Edits to an antibody Fv against Corynebacterium ThiS

An arginine, set in a loop between a glutamine and a valine, is the most distinctive residue of this site on Corynebacterium ThiS, the small sulfur carrier of thiamine biosynthesis. All structures and outcomes here were predicted by computer, and none was measured.

Target: MDIYINDIPTAIESPQLTDIISNHCNGIRRGIAVAINQRVIPRSQWDTTTVTAGDHLDILTAVQGG

Starting Fv: VH: EVQLQQSGAELVRPGASVKLSCTTSGFSADDLVIHWVKQRPEQGLEWIGRLFVIARQVKYDPKFQGKATITVDTSSNTAYLHLSSLTSEDTAVYYCDGMDTETGLQYWGPGTSVTVSS VL: DIVMTQSPSSLTVTTGEKVTMTCKSSQSLTTSDGKNKYLTWYQQKPGQSPKLLIYWASTRNSGVPDRFTGSGSGTDFTLSISGVQAEDLAVYYCQNTFGLPLTFGAGTKLELK

Predicted complex (target, then binder):
Amino acid sequence: MDIYINDIPTAIESPQLTDIISNHCNGIRRGIAVAINQRVIPRSQWDTTTVTAGDHLDILTAVQGG
Amino acid sequence: EVQLQQSGAELVRPGASVKLSCTTSGFSADDLVIHWVKQRPEQGLEWIGRLFVIARQVKYDPKFQGKATITVDTSSNTAYLHLSSLTSEDTAVYYCDGMDTETGLQYWGPGTSVTVSS
Amino acid sequence: DIVMTQSPSSLTVTTGEKVTMTCKSSQSLTTSDGKNKYLTWYQQKPGQSPKLLIYWASTRNSGVPDRFTGSGSGTDFTLSISGVQAEDLAVYYCQNTFGLPLTFGAGTKLELK
């Protein structure tokens, strides 16, 4: 299925948010903020969150090499 | 414990600018999403915008584009709200509200009163 | 923008009564799977900052008494207070937390006779 990560069309195999973040951030789980369709998803909810096709994810990391 | 401290009351002239501060303690500011909220006298609450501190990403209500600028200085754990070209419509209390990106818990500041008077 | 309409604008009640107020949105605040309801209630007592009362339409924030109940879905949400107490005198605001801008309702003012 296809979603948008930071406005970039991205094909994903798993709808699980934790898998998407892990693939995007090379397994790093700290220093990251996430929103889906402008809704902030706290880290405590990542494990219970799934995405659907066409969702817009913001995966935000530290500026200047965070 | 997480606390938000806000700068003191401002009395300013029309056409001037003001910069309000919101200092966090108890957590790194990087772990917060900061919202700014306006409340005019005898009026309700208006959402101005939000800042993801980690990435310095800001989103505004279009009504506040060009009026408000949200910034952060992470070395001092301080977020700022800059208001330009002040008019009587900008007379309000301005709140900062922080959400912990780990837990989703919210913390409100005490508000800063801004009075625009000729 | 999602417009939030609260009613009534004010209520006058006697302590011990049940109070119900409503919040209606111009678009659904419920996800398409029906699982998540992005509506938040705040309480603001005179001279104080707003305080988070209920999030996700029905989840009470820590320390909020059981007499406060949030309910609803889609575009129609309700805050109820069973057995109103003097300390509940405040303005109650709903907020859309579904999509930007995160708009507030105009508030419902609760007063005692």

Numbering runs sequentially along each chain. Antibody residues are marked heavy or light, and the rest belong to ThiS. Each mutant was compared with the parent sequence, the best design up to that point.

1. Heavy I54V/A55P altered CDR-H2, where heavy Ile54 lay against Gly31 and Leu60 through Ala62 and made a main-chain hydrogen bond with Val63, while heavy Ala55 touched Leu60. The pair was predicted to be strongly deleterious. No reliable complex emerged; a shorter side chain and a stiffer backbone could each have spoiled the fit.

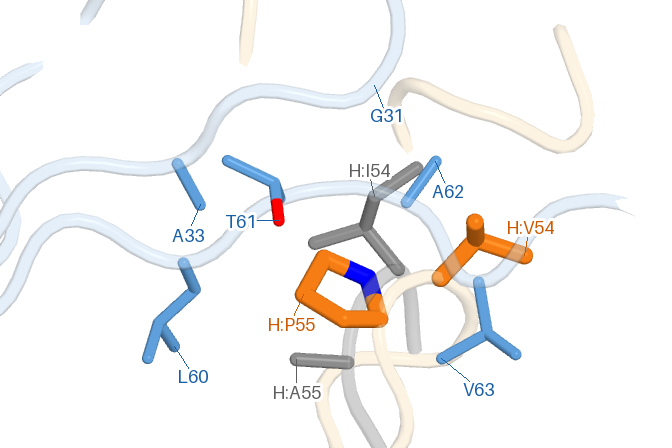
Heavy I54V/A55P near Gly31 and Leu60 through Val63, with old side chains gray, new ones orange and target residues blue. These views use one predicted model apiece and draw its polar contacts as dashes; some don't hold up in repeat predictions, and the text doesn't count them.

2. Light Y38K/F98L replaced two rings resting on Arg39, in CDR-L1 and CDR-L3; light Phe98 also hydrogen-bonded to it through the backbone. The modelled interaction got much weaker. The Fv had no convincing placement, perhaps because lysine brought positive charge close to the arginine.

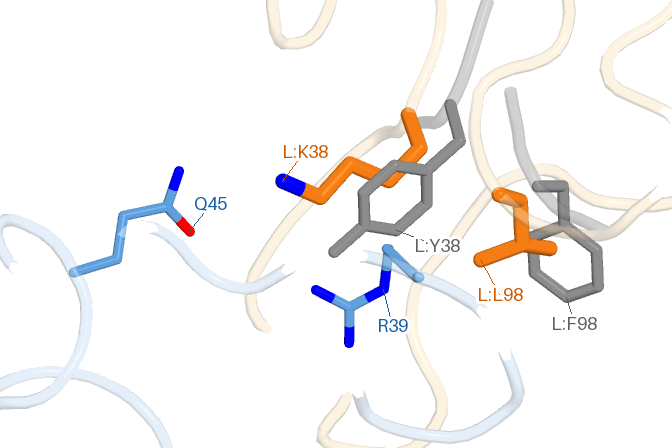
Light Y38K/F98L with Arg39 and Gln45.

3. Heavy A55V and light L100M changed residues touching Leu60 and Gln38, respectively. Together they were predicted to diminish binding sharply. The docking became uncertain, possibly because a branched valine crowded Leu60, though the methionine could equally have been responsible.

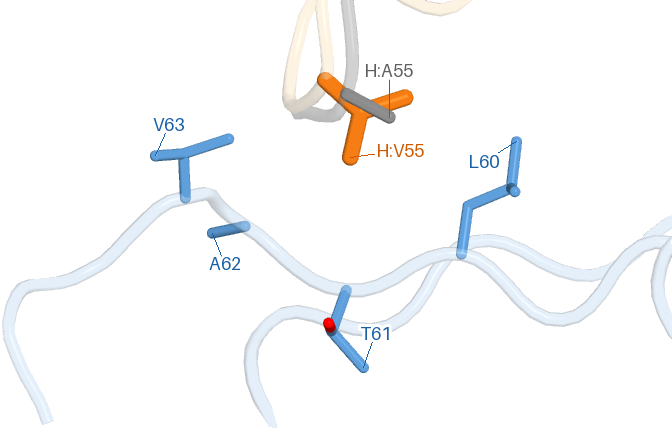
Heavy A55V beside Leu60 through Val63.

4. Heavy R56G/M99E replaced an arginine lying on Val63 and a CDR-H3 methionine lying on Val40. The modelled interaction weakened. The glycine made no lasting contact, heavy Ile54 lost its bond to Val63, and the glutamate still met Val40. A looser CDR-H2 or a charge against a nonpolar side chain could account for this.

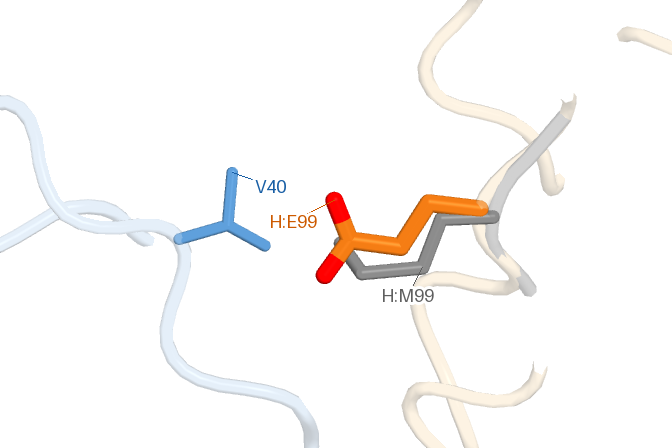
Heavy M99E next to Val40.

5. Heavy T103I altered a CDR-H3 residue that only grazed Pro42 and Ser44. It was predicted to be neutral, and the parent sequence stayed. Isoleucine grazed the same pair, so its extra hydrophobic surface apparently went unused.

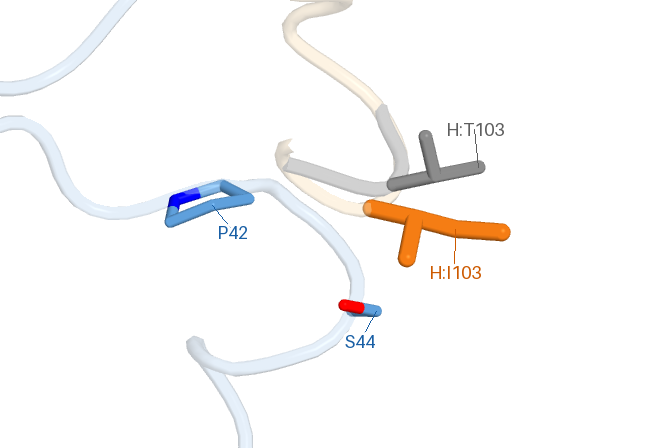
Heavy T103I with Pro42 and Ser44.

6. Heavy R50H and light Y38Q replaced the CDR-H2 arginine that hydrogen-bonded to both the side chain and backbone of Gln38, and the tyrosine on Arg39. Binding was predicted to fall steeply. No dependable complex formed. Histidine may have been too short to keep the arginine's bonds, but its effect was not separated from the glutamine's.

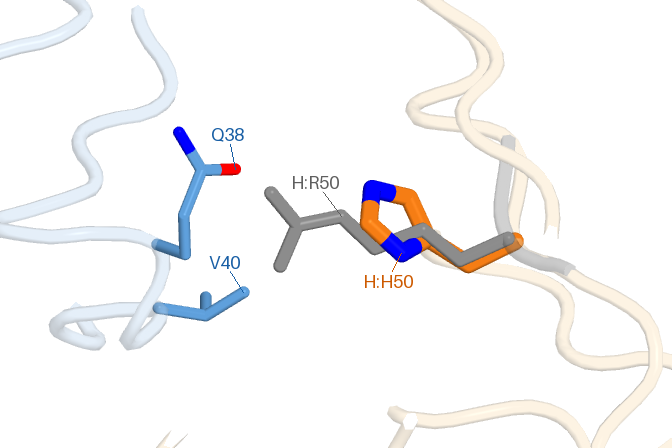
Heavy R50H superimposed near Gln38 and Val40.

7. Heavy I54V/T101S took a methyl group from the isoleucine beside Leu60 and from a CDR-H3 threonine whose backbone bonded to that of Arg43. These conservative edits were predicted to be strongly deleterious. The binding mode was left unresolved, as in the first mutant, which cast suspicion on the shared valine without proving the case.

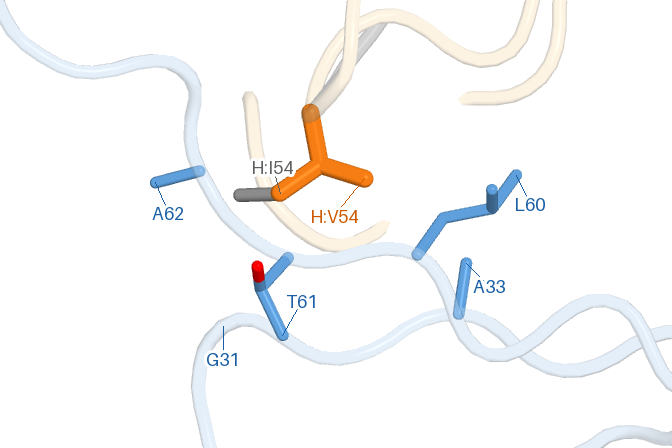
Heavy I54V among Gly31, Ala33 and Leu60 through Ala62.

8. Heavy K59T/E102Y changed a CDR-H2 lysine that brushed Gln38 and a CDR-H3 glutamate with a salt bridge to Arg43 and backbone bonds to Arg43 and Ser44. The modelled interaction got weaker. Tyrosine kept contact with Arg43 and one bond to Ser44, the threonine made no steady contact, and heavy Arg56 left Val63. Losing the charge pair was a plausible cause.

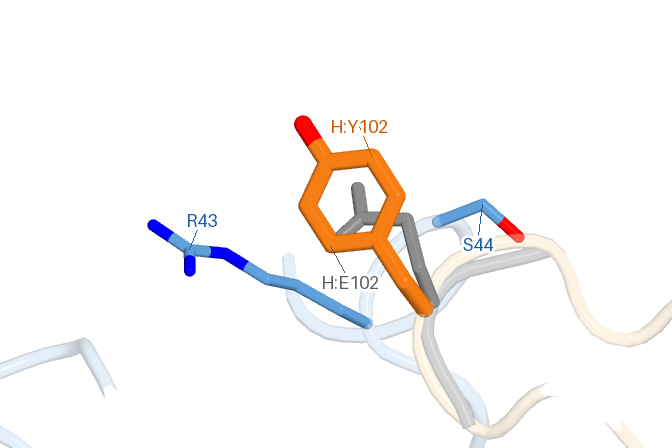
Heavy E102Y with Arg43 and Ser44.

9. Heavy I54F/E102D enlarged the residue between Gly31 and Ala62 and shortened the acid paired with Arg43. The combination was predicted to diminish binding. Aspartate kept the salt bridge but lost the backbone bond to Arg43. Phenylalanine reached Ile32 and Ala33, yet its own bond to Val63 and the heavy Arg56 contact there disappeared, suggesting that the ring displaced the loop.

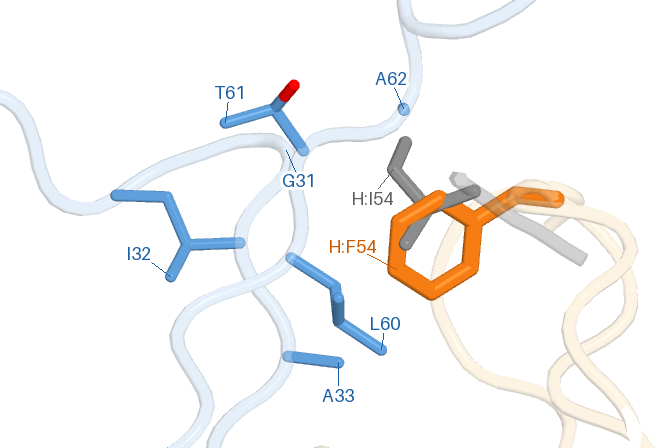
Heavy I54F with Gly31 through Ala33 and Leu60 through Ala62.

10. Light G34A/F98L combined a CDR-L1 glycine that had no regular target contact with the phenylalanine on Arg39. The mutant was predicted to be beneficial and became the parent sequence. Leucine settled on Asn37, and although the alanine made no steady contact, nearby light Thr31 and light Asp33 reached Thr52, the latter with a hydrogen bond. Some contacts with Ser44, Gln45 and Val63 were lost. The light chain seemed to have found a better seat, and the leucine's presence here pointed toward the lysine as the trouble in mutant 2.

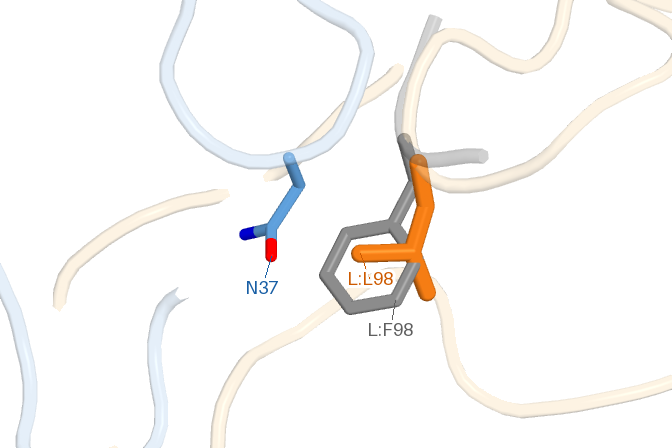
Light F98L superimposed beside Asn37.

11. Heavy F52W and light L102F enlarged a CDR-H2 ring lying across Ala33, Val40 and Leu60 and a CDR-L3 leucine touching Gln38. The modelled interaction became far weaker. With no trustworthy complex to inspect, crowding at either position was only a reasonable guess.

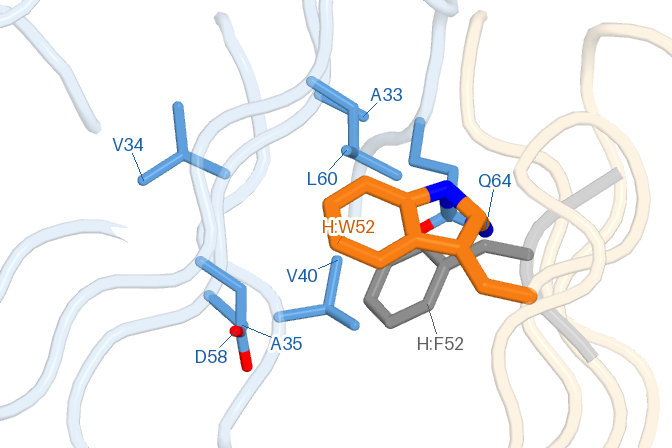
Heavy F52W with Ala33 through Ala35, Val40, Asp58 and Leu60.

12. Heavy I54P alone replaced the isoleucine touching Gly31 and Leu60 through Ala62. It was predicted to be deleterious. Proline kept only Ala62, and new contacts from heavy Asp30 to Gly31 and light Leu98 to Gln38 did not compensate. Taken with the valine and phenylalanine mutants, this suggested a patch suited to isoleucine's size and shape.

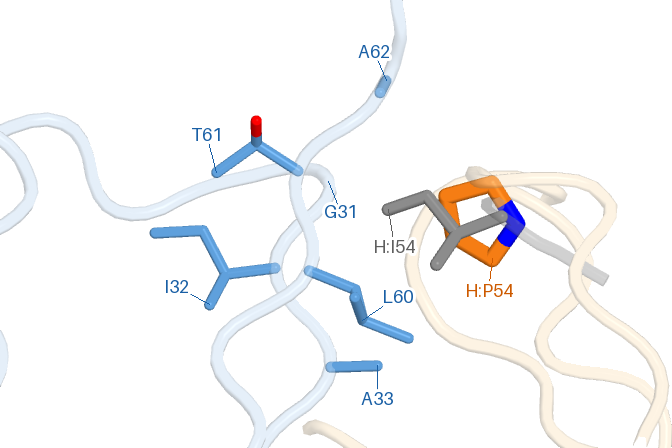
Heavy I54P with Gly31 through Ala33 and Leu60 through Ala62.

13. Heavy M99Q and light Y38G replaced the methionine on Val40 and a tyrosine that by then lay against Ile36, Asn37 and Arg39, hydrogen-bonding to Asn37. The pair was predicted to boost binding and was carried forward. Glutamine touched Arg39 and Val40 and bonded to the backbones of Gln38 and Val40, while glycine scarcely reached Asn37. The Fv shifted: heavy Lys59 paired with Asp7, heavy Arg56 regained Val63, and heavy Phe52 traded Val40 for Asp58. Heavy Val33 also left Val40, and heavy Arg50 lost its bond to the Gln38 backbone. Removing the ring may have made room for this move, and an amide can donate hydrogen bonds that the earlier glutamate could not, but neither edit was tested alone.

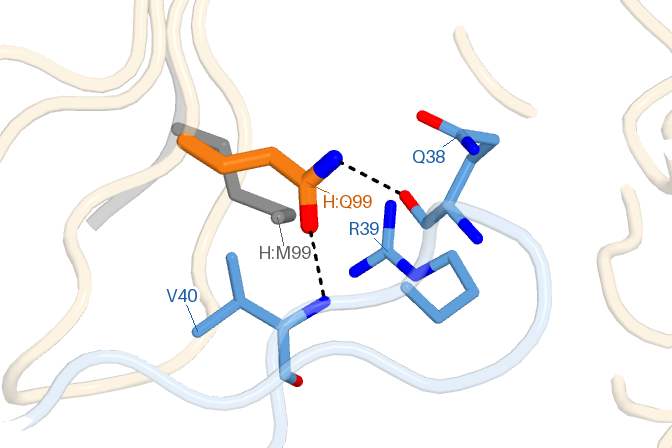
Heavy M99Q superimposed on Gln38, Arg39 and Val40.

14. Heavy Q106E changed a CDR-H3 glutamine that hydrogen-bonded to Arg39. The modelled interaction got stronger, and this became the parent sequence. Glutamate formed a salt bridge with Arg39 and heavy Val33 returned to Val40, though heavy Gln99 and heavy Gly104 lost their Arg39 contacts. Since the two side chains are nearly the same shape, the charge was the likely source of the gain.

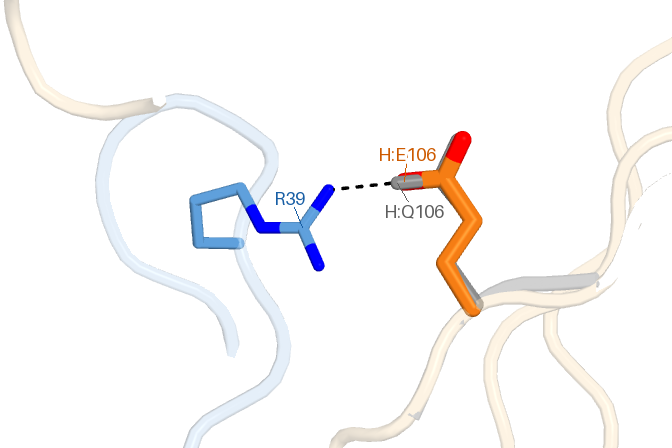
Heavy Q106E facing Arg39.

15. Heavy V33L lengthened the CDR-H1 residue touching Val40. The predicted effect was neutral, so valine was retained. Leucine met the same partner and heavy Gln99 regained Arg39; either aliphatic side chain evidently served.

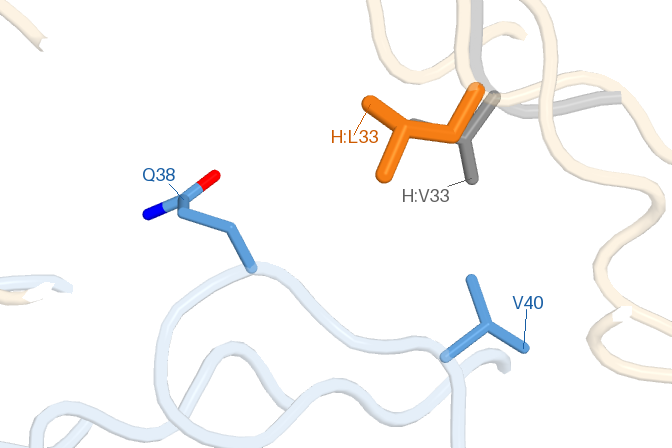
Heavy V33L near Gln38 and Val40.

16. Heavy T101V/G104W changed a threonine by then resting on Ala33 and Val40, and a glycine at the fringe of Val40 and Pro42. The mutant was predicted to be strongly deleterious. It could not be docked with confidence. Tryptophan may have crowded the interface or distorted CDR-H3, although loss of the threonine hydroxyl could also have mattered.

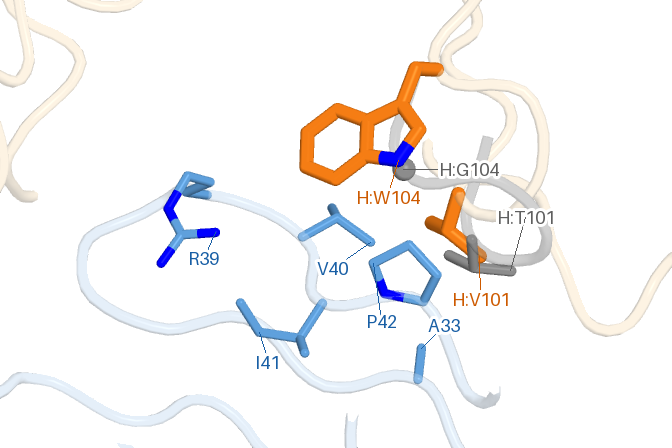
Heavy T101V/G104W with Ala33 and Arg39 through Pro42.

The best design was mutant 14, carrying heavy M99Q/Q106E and light G34A/Y38G/F98L. Its interface was modelled with confidence, and it was predicted to bind far better than the starting Fv.

Final Fv: VH: EVQLQQSGAELVRPGASVKLSCTTSGFSADDLVIHWVKQRPEQGLEWIGRLFVIARQVKYDPKFQGKATITVDTSSNTAYLHLSSLTSEDTAVYYCDGQDTETGLEYWGPGTSVTVSS VL: DIVMTQSPSSLTVTTGEKVTMTCKSSQSLTTSDAKNKGLTWYQQKPGQSPKLLIYWASTRNSGVPDRFTGSGSGTDFTLSISGVQAEDLAVYYCQNTLGLPLTFGAGTKLELK

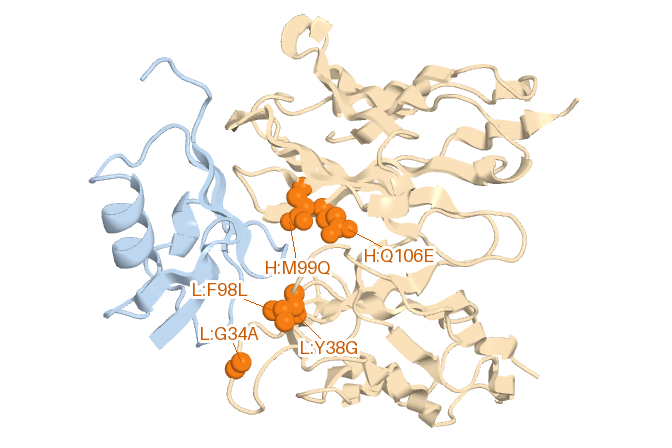
The final complex, with ThiS pale blue, the Fv pale orange and side chains that differ from the start as orange spheres.

The predictions favored polar partners for the loop from Gln38 to Val40: an acid at heavy 106 for Arg39, a neutral amide at heavy 99 for the backbone, and arginine at heavy 50 for Gln38 and nearby Asp58. Lysine at heavy 59 complemented Asp7. The nonpolar surface around Ala33, Val40, Leu60 and Ala62 was best served by phenylalanine at heavy 52, isoleucine at heavy 54, alanine at heavy 55, threonine at heavy 101, and valine or leucine at heavy 33.

On the light chain, the favored model had glycine at light 38, alanine at light 34 against Thr52, and leucine at light 98 against His56. Light Tyr55 and light Trp56 covered Arg39, while light Asn36 hydrogen-bonded to Asn37, Thr50 and Asp55, though these three antibody residues were never varied.

The predictions argued most directly against replacing heavy Ile54. Because the other edits came in pairs, they argued more tentatively against extra bulk at heavy 52, 55 and 104 or light 102, an acid at heavy 99, and positive charge beside Arg39.